Nanobody designs against the sulfur carrier protein ThiS

The target is ThiS from a Nitrospinota bacterium, possibly one domain of the full protein: MKIMVNGEKKMIADGATIKKMLGEIFKSETGHMAVAVNLNFVPRSEYEAFALKEGDDVEVVSPQAGG

The starting nanobody is: DVQLVESGGGLVQAGGSLRLSCAASGFTYIDLLTYWGRQAPGKGREWVSGIFPITGRIAYASSVKGRFTISRDNAKNTLYLQMNNLKPEDTALYYCVKWVAPDDDNFDVDDIVAYWGQGTQVTVSS

Folding the sequences together gives this model.
């Protein structure tokens, strides 16, 4: 399915959750990244169960830059 | 606490224009997202347009793209929505929302909170 991530079109697995999307696209620690779906920030406890949908607008923000 | 006050709503004929303002006041914090939402009578809330301050990205709902322009004035801590070529289906209570984190060394994802304005009514007649 196609979604927007930080303003860029990305293809991810159908039915992917926020947690799966973070692992596929960012390949880093998923628990410290803030995620907004359709302009609503999602609590970290919901990342594993929150299924993304075709056309979702997703913004990912890290409190600390770097790696 | 953050306070959000919308203004600029009113009655306008189809094809007309309005400019909404959302003045924010309060204490210092990290601004993660500021956006306009709307709620038509008997309908659920929908987002219209937003700014992600950290990246500078602007988002528009497909129904308003090309007709509405979001902007902000950081010196005045004010968010604007220029609405052109208004249609009867744009009739709604327009409200602004600000998502923020505590202003400290690091914020925890679970400390992110939203503040909501009361809204300003926009009515578009045919």
């Amino acid at each position: 399915m196609k979604i927007m991530v930080n303003g860029e079109k990305k293809m991810i697995a159908d039915g992917a959750t926020i947690k799966k999307m973070l692992g596929e696209i960012f390949k880093s620690e998923t628990g410290h990244m803030a995620v907004a779906v359709n302009l609503n920030f999602v609590p970290r406890s919901e990342y594993e169960a929150f299924a993304l949908k075709e056309g979702d607008d997703v913004e990912v923000v890290s409190p600390q830059a770097g790696g | 606490d953050v306070q959000l006050v919308e203004s600029g709503g009113g009655l306008v004929q189809a094809g007309g224009s309005l400019r909404l303002s959302c003045a924010a006041s309060g204490f210092t914090y990290i601004d993660l997202l500021t956006y306009w939402g709307r709620q038509a009578p008997g309908k659920g809330r929908e987002w219209v347009s937003g700014i992600f301050p950290i990246t500078g990205r602007i988002a528009y709902a497909s129904s308003v793209k090309g007709r509405f322009t979001i902007s902000r004035d950081n010196a005045k801590n004010t968010l604007y929505l220029q609405m052109n070529n208004l249609k009867p289906e744009d009739t709604a209570l327009y409200y602004c929302v600000k998502w923020v984190a505590p202003d400290d060394d690091n914020f925890d994802v679970d400390d992110i909170v939203a503040y909501w304005g009361q809204g300003t009514q926009v009515t578009v007649s045919s």

The site includes a target loop running from Asn38 to Pro43, with hydrophobic Leu39 and Phe41, followed by Arg44 in a helix. Neighbouring strands supply Ala34, Glu59 and Val61, other loops supply Asn6, Gly7 and Asp57, and the tail runs from Pro63 to Gly67. Residues are numbered sequentially along each chain, with no antibody numbering scheme, and mutations always refer to the binder. All structures and binding changes here are computed by a model, and none is measured. Each design is built on and compared with the current lead, which at first is the starting nanobody.

The first design is W99M, in CDR3, where the binder's tryptophan packs against target Asn40 and Phe41. Predicted affinity is far lower. The model cannot place this binder with confidence, so there are no new contacts to read. A thin, flexible methionine probably cannot replace the broad face of the indole ring.

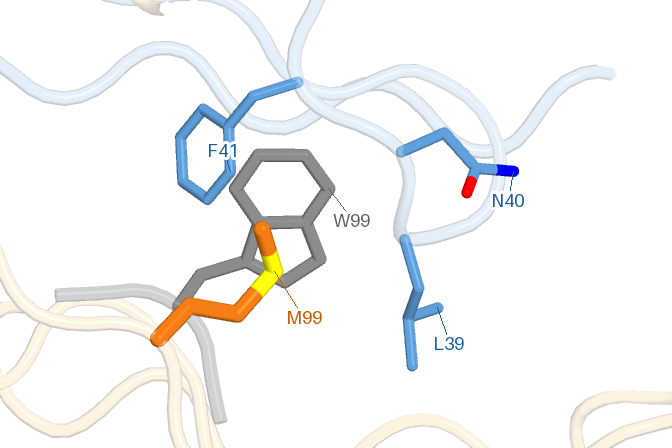
W99M near target Leu39, Asn40 and Phe41, with the old side chain in gray, the new one in orange and target residues in blue. These views use one predicted model apiece and draw its polar contacts as dashes; the text follows the consensus of the predictions, so the two can differ.

L33F changes a CDR1 leucine that rests on target Leu39 and Phe41. The design is a far poorer predicted binder, again without a reliable pose. Phenylalanine is hydrophobic like leucine but larger and more rigid, and there may be too little room for it.

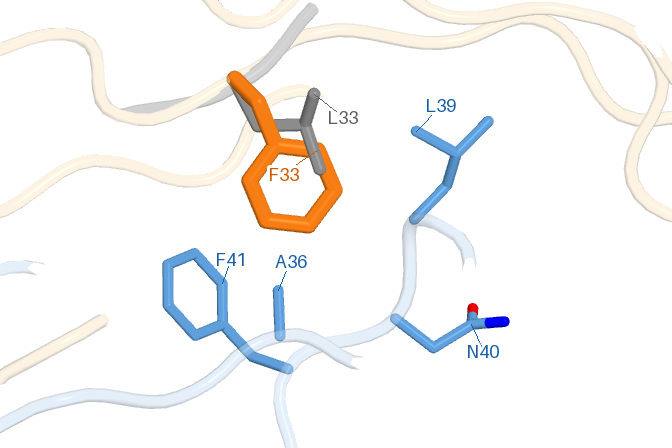
L33F with target Ala36, Leu39, Asn40 and Phe41.

D105Y+F107W+I112L alters CDR3. In the binder, Asp105 has no steady contact, Phe107 packs on target Pro63, and Ile112 lies against target Phe41. This design is expected to be a stronger binder and becomes the current lead. Trp107 keeps Pro63 and also reaches target Ala34 and Val61, Leu112 stays on Phe41, and Tyr105 grazes target Pro63 and Gln64. Binder Val109 picks up Phe41, while binder Asp110 loses its salt bridge to target Arg44 but keeps a hydrogen bond to that residue's backbone. Wider coverage of nonpolar surface by the tryptophan is a plausible reason for the gain, though none of the mutations is tested alone.

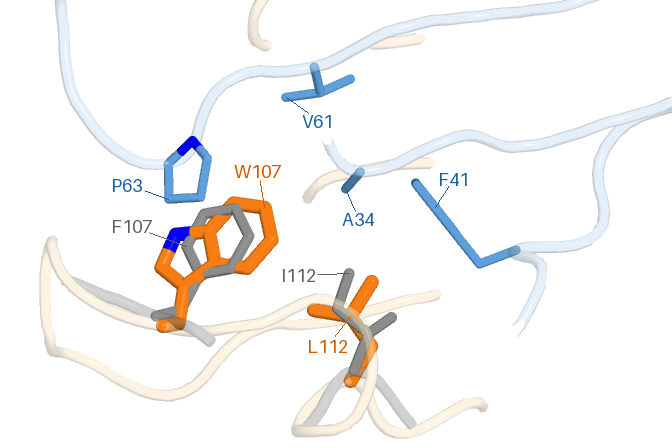
F107W and I112L with target Ala34, Phe41, Val61 and Pro63.

Next comes Y35E+F52V+T55E. In the current lead, Tyr35 of CDR1 packs on target Leu39, while in CDR2 Phe52 leans on target Glu59 and Thr55 only brushes it. The result is a much poorer predicted binder, with no dependable pose. One new glutamate replaces a ring beside a hydrophobic residue and the other sits near an acidic one. Either could be costly, but their effects cannot be separated from each other or from that of the valine.

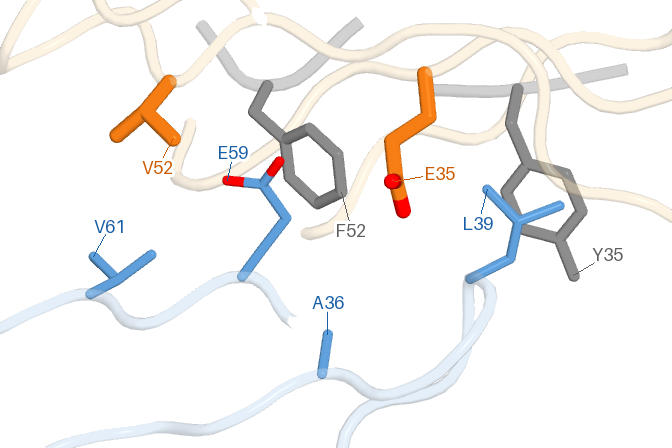
F52V and Y35E with target Ala36, Leu39, Glu59 and Val61.

In R57K+Y105F, the CDR2 arginine being replaced forms salt bridges with target Asp57 and Glu59 and packs on target Asn6 and Gly7. The tyrosine has only glancing contact with target Pro63 and Gln64. Predicted affinity falls sharply. Lys57 keeps the salt bridges and packs on Glu59, but no longer covers Asn6 and Gly7, and Phe105 just grazes Pro63. Arginine's flat guanidinium group may offer packing that a positive charge alone does not, although the missing tyrosine hydroxyl could also matter.

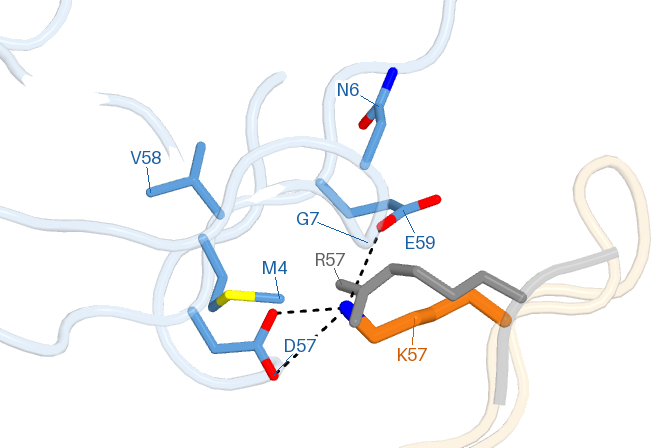
R57K with target Met4, Asn6, Gly7, Asp57, Val58 and Glu59.

L33F is now tried on the current lead, with its altered CDR3, where Leu33 still packs on target Leu39 and Phe41. The design is expected to be a far weaker binder. This time there is a pose, in which Phe33 touches the same residues and binder Trp107 adds target Ser62. The contacts do not explain the loss, but a strained fit for the larger ring would be consistent with both results.

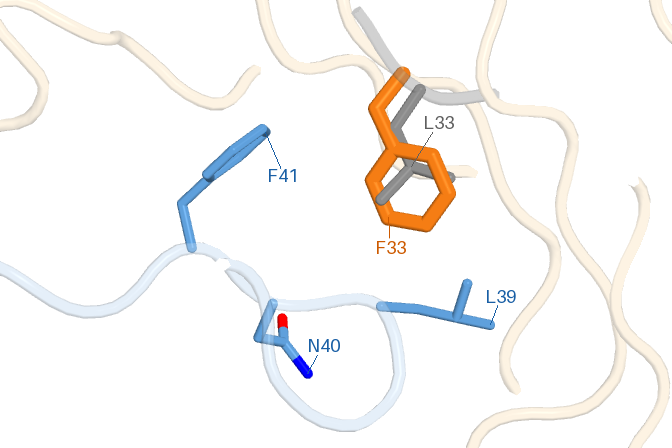
L33F with target Leu39, Asn40 and Phe41.

L33F+L112M replaces two binder leucines that meet target Phe41, the first of which also touches target Leu39. Predicted affinity is much lower, and the binding pose is uncertain. L33F alone already causes a large predicted loss, so this says little about methionine at 112, except that it does not rescue the design.

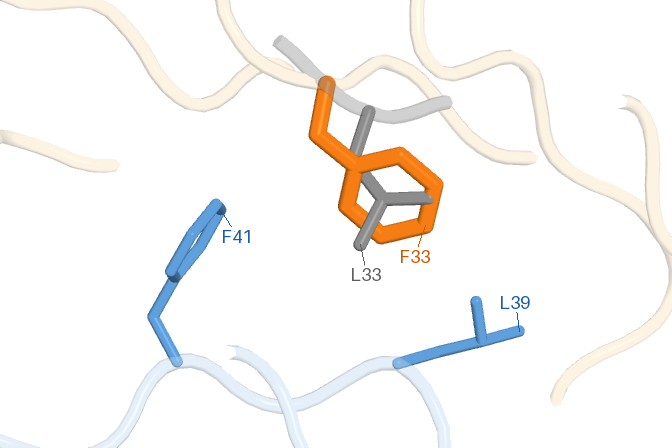
L33F with target Leu39 and Phe41.

L32I+W99V changes a CDR1 leucine lying on target Phe41 and the tryptophan that spans target Asn40 and Phe41. This is a poorer predicted binder. Ile32 and Val99 both stay in touch with Phe41, but the valine does not reach Asn40. Together with W99M, this suggests that position 99 benefits from a large ring, though the isoleucine's share is unknown and the loss is milder here.

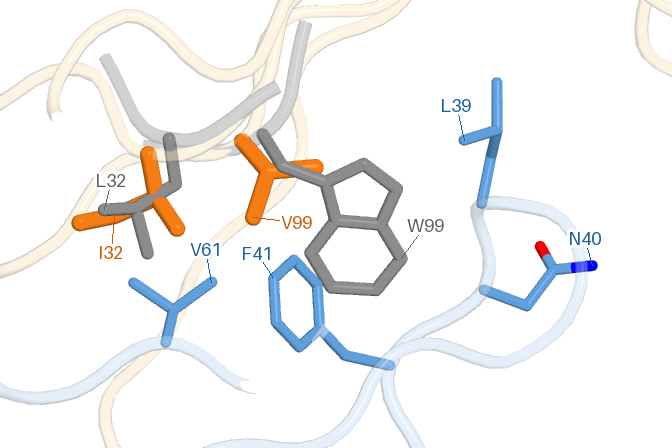
W99V and L32I with target Leu39, Asn40, Phe41 and Val61.

The following design is L32F+Y105F+D110P. Beforehand, binder Leu32 packs on target Phe41, Tyr105 skims the target's tail, and Asp110 hydrogen bonds to the backbone of target Arg44. It is expected to be a much weaker binder. Phe32 spreads over target Ala34, Phe41 and Val61, Pro110 packs on target Met33, Ala34 and Arg44, and Phe105 has no steady contact. The rest of CDR3 shifts too: Trp107 trades Ala34 for target His32, Met33 and Ser62, Val109 leaves Ala34, and Asp108 loses its salt bridge to Arg44. The new packing probably fails to make up for the lost polar links to Arg44, but no single mutation can be blamed.

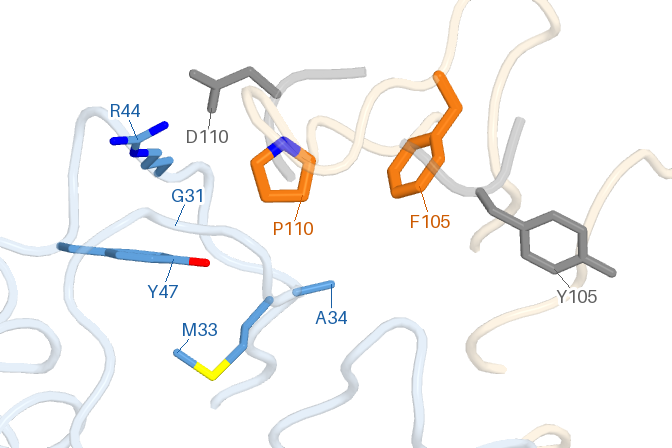
D110P and Y105F, with the old binder laid onto the new pose, near target Gly31, Met33, Ala34, Arg44 and Tyr47.

A59M lengthens a CDR2 alanine that has only slight contact with target Asp57. Predicted affinity is lower. Met59 packs on target Leu39 and Asp57, and binder Phe52 gains target Ala36, so contact grows without any benefit. One possible cost is crowding a charged carboxylate with a nonpolar side chain.

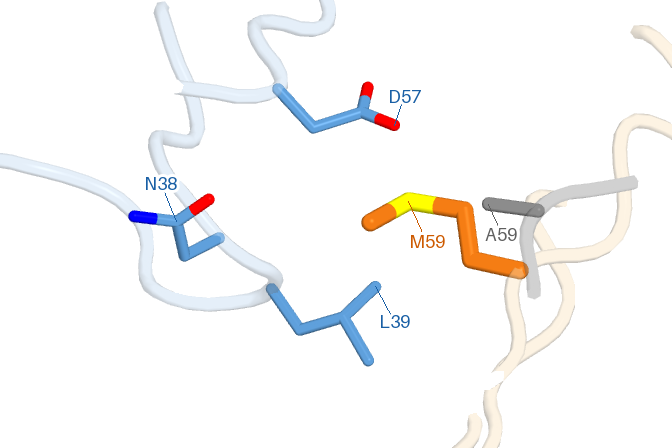
A59M with target Asn38, Leu39 and Asp57.

L33N+F52V swaps the leucine on target Leu39 and Phe41, along with the phenylalanine on target Glu59. Predicted affinity is about the same, and the current lead stays. Asn33 keeps the leucine's packing and adds a hydrogen bond to the backbone of Leu39, while Val52 still meets Glu59. Elsewhere in the binder, Tyr35 packs on target Asn40, Trp99 hydrogen bonds to it, and framework Trp47 reaches target Asp57. Asparagine is close to leucine in shape, which may be why it fits, although opposing effects of the two mutations could be cancelling. The result also makes the glutamates the likelier problem in Y35E+F52V+T55E.

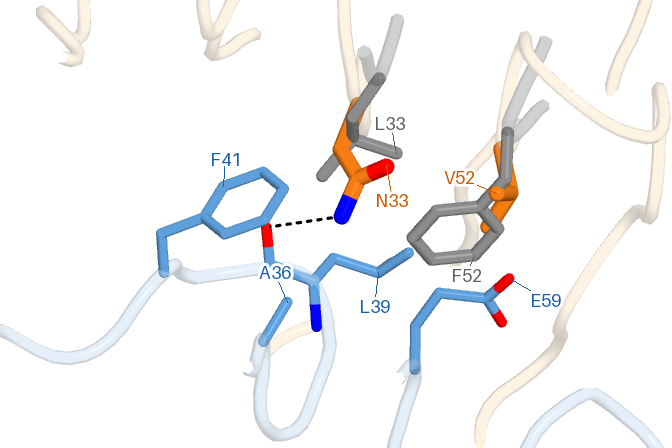
L33N and F52V with target Ala36, Leu39, Phe41 and Glu59.

T55S+D104K involves a threonine that brushes target Glu59 and a CDR3 aspartate with no steady contact. The design is a better predicted binder and takes over as the current lead. Ser55 touches Glu59 just as lightly and Lys104 finds no stable partner, so direct contacts do not account for the gain. Reversing a charge in the acidic CDR3 might influence the loop's shape or its longer-range electrostatics, but that is conjecture.

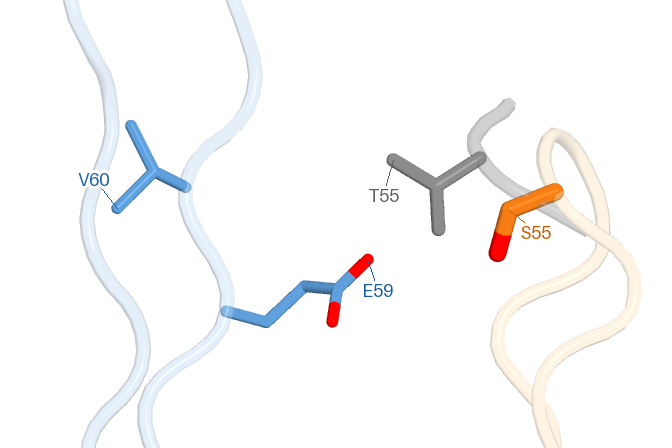
T55S with target Glu59 and Val60.

T34M changes a CDR1 threonine that makes no steady contact with the target. Predicted affinity is essentially unchanged, and the mutation is not kept. Met34 makes no such contact either, probably because this position points away from the interface.

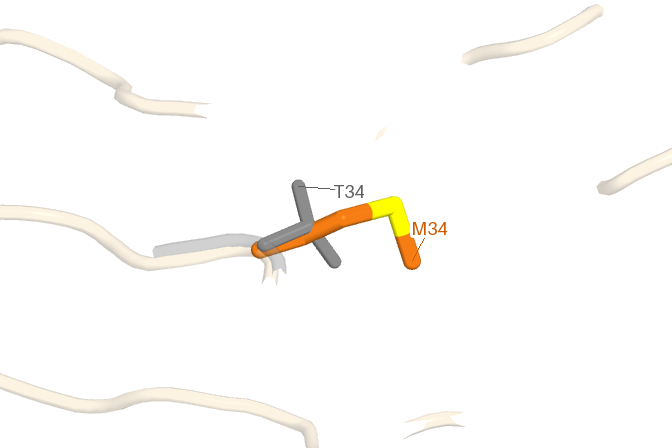
T34M, with no target residue close enough to be drawn.

Y35P replaces the binder tyrosine that packs on target Leu39. This design is expected to be a weaker binder. Pro35 scarcely reaches Leu39, and binder Trp47 loses target Asn38, although binder Ala59 gains Leu39 and Trp107 gains target Ser62. Losing the ring probably leaves Leu39 less well enclosed, and proline may also distort the binder's backbone.

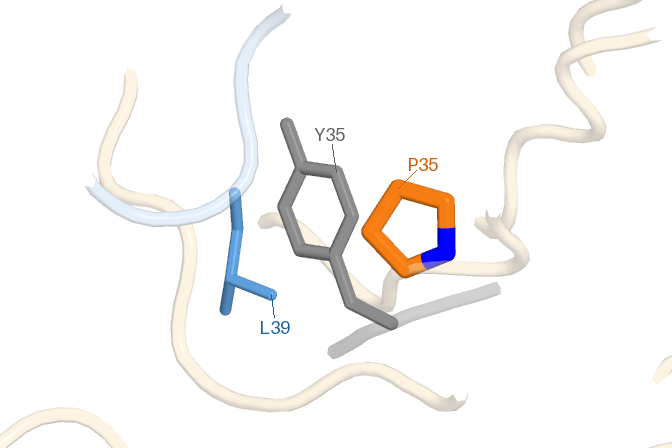
Y35P with target Leu39.

L33G+S55T removes the side chain lying on target Leu39 and Phe41 and restores threonine where serine grazes target Glu59. Predicted affinity goes down. Gly33 has no steady contact and Thr55 remains marginal, while binder Trp99 packs on target Asn40 and hydrogen bonds to the backbone of Leu39. A gap at position 33 is the likely cost, though the return to threonine may contribute.

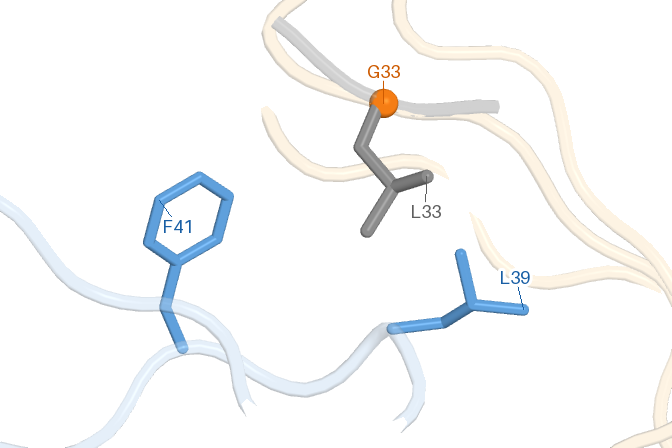
L33G with target Leu39 and Phe41.

D110Y replaces the CDR3 aspartate that hydrogen bonds to the backbone of target Arg44. The design is a far poorer predicted binder. Tyr110 makes no steady contact, and neighbouring Val109 comes away from target Ala34 and Arg44. New contacts from binder Ser55 to target Glu59 and from Trp107 to target Ser62 do not compensate. The short carboxylate seems to pin this part of CDR3 to the target's helix, which also fits the design containing D110P.

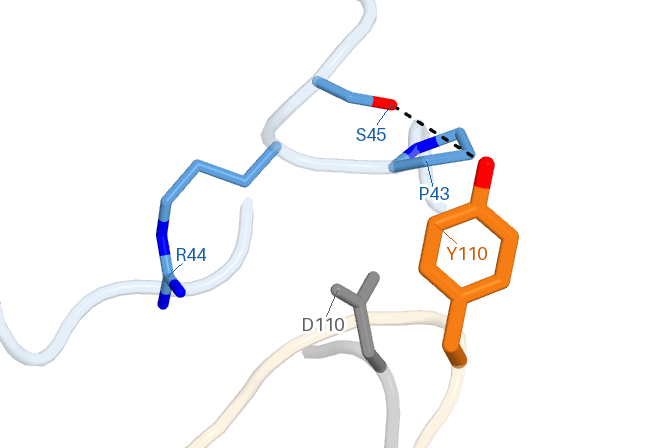
D110Y with target Pro43, Arg44 and Ser45.

L33V shortens the leucine that packs on target Leu39 and Phe41. Predicted affinity is higher, and this becomes the current lead. Val33 keeps both contacts. Binder Tyr35 now packs on target Asn40, and Trp47 hydrogen bonds to target Asn38 and packs on target Asp57. A compact side chain may let the neighbouring rings settle closer without leaving the gap that glycine does. Similar contacts appear in L33N+F52V with no net gain, so they may be only part of the explanation.

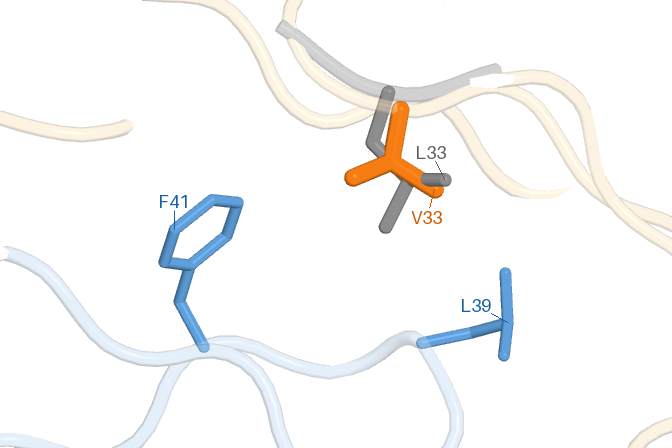
L33V with target Leu39 and Phe41.

The best design overall carries L33V+T55S+D104K+D105Y+F107W+I112L. It is a far better predicted binder than the starting nanobody, and its interface is modelled with confidence.

Its sequence is: DVQLVESGGGLVQAGGSLRLSCAASGFTYIDLVTYWGRQAPGKGREWVSGIFPISGRIAYASSVKGRFTISRDNAKNTLYLQMNNLKPEDTALYYCVKWVAPDKYNWDVDDLVAYWGQGTQVTVSS

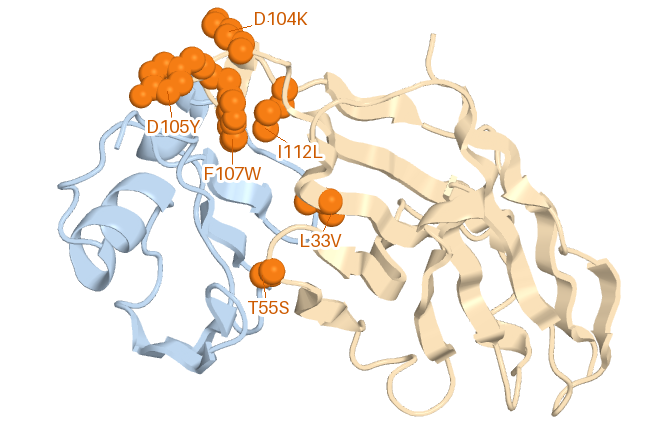
The whole final complex, with the target in pale blue, the binder in pale orange and the side chains that differ from the start as orange spheres.

The predictions favor a binder that closely surrounds the target loop from Asn38 to Phe41. Binder Leu32, Val33, Trp99, Val109 and Leu112 gather on Phe41, while Val33, Tyr35, Trp47 and Phe52 enclose Leu39. The rings at 35, 47 and 99 also hydrogen bond to the loop's asparagines. Position 33 does best with a compact side chain such as valine, and positions 35 and 99 with their large aromatics. Tryptophan at 107 covers target Ala34, Val61 and Pro63, although its benefit is seen only alongside Tyr105 and Leu112.

Around this core, the predictions favor complementary polar groups: arginine at binder position 57 facing target Asp57 and Glu59, aspartate at 108 pairing with target Arg44, and aspartate at 110 holding that arginine's backbone. They disfavor phenylalanine at 33, methionine at 59 or 99, proline at 35 and tyrosine at 110. With less certainty, because these come in combinations, they also disfavor glycine at 33, lysine at 57, proline at 110, and acidic side chains beside target Leu39 or Glu59.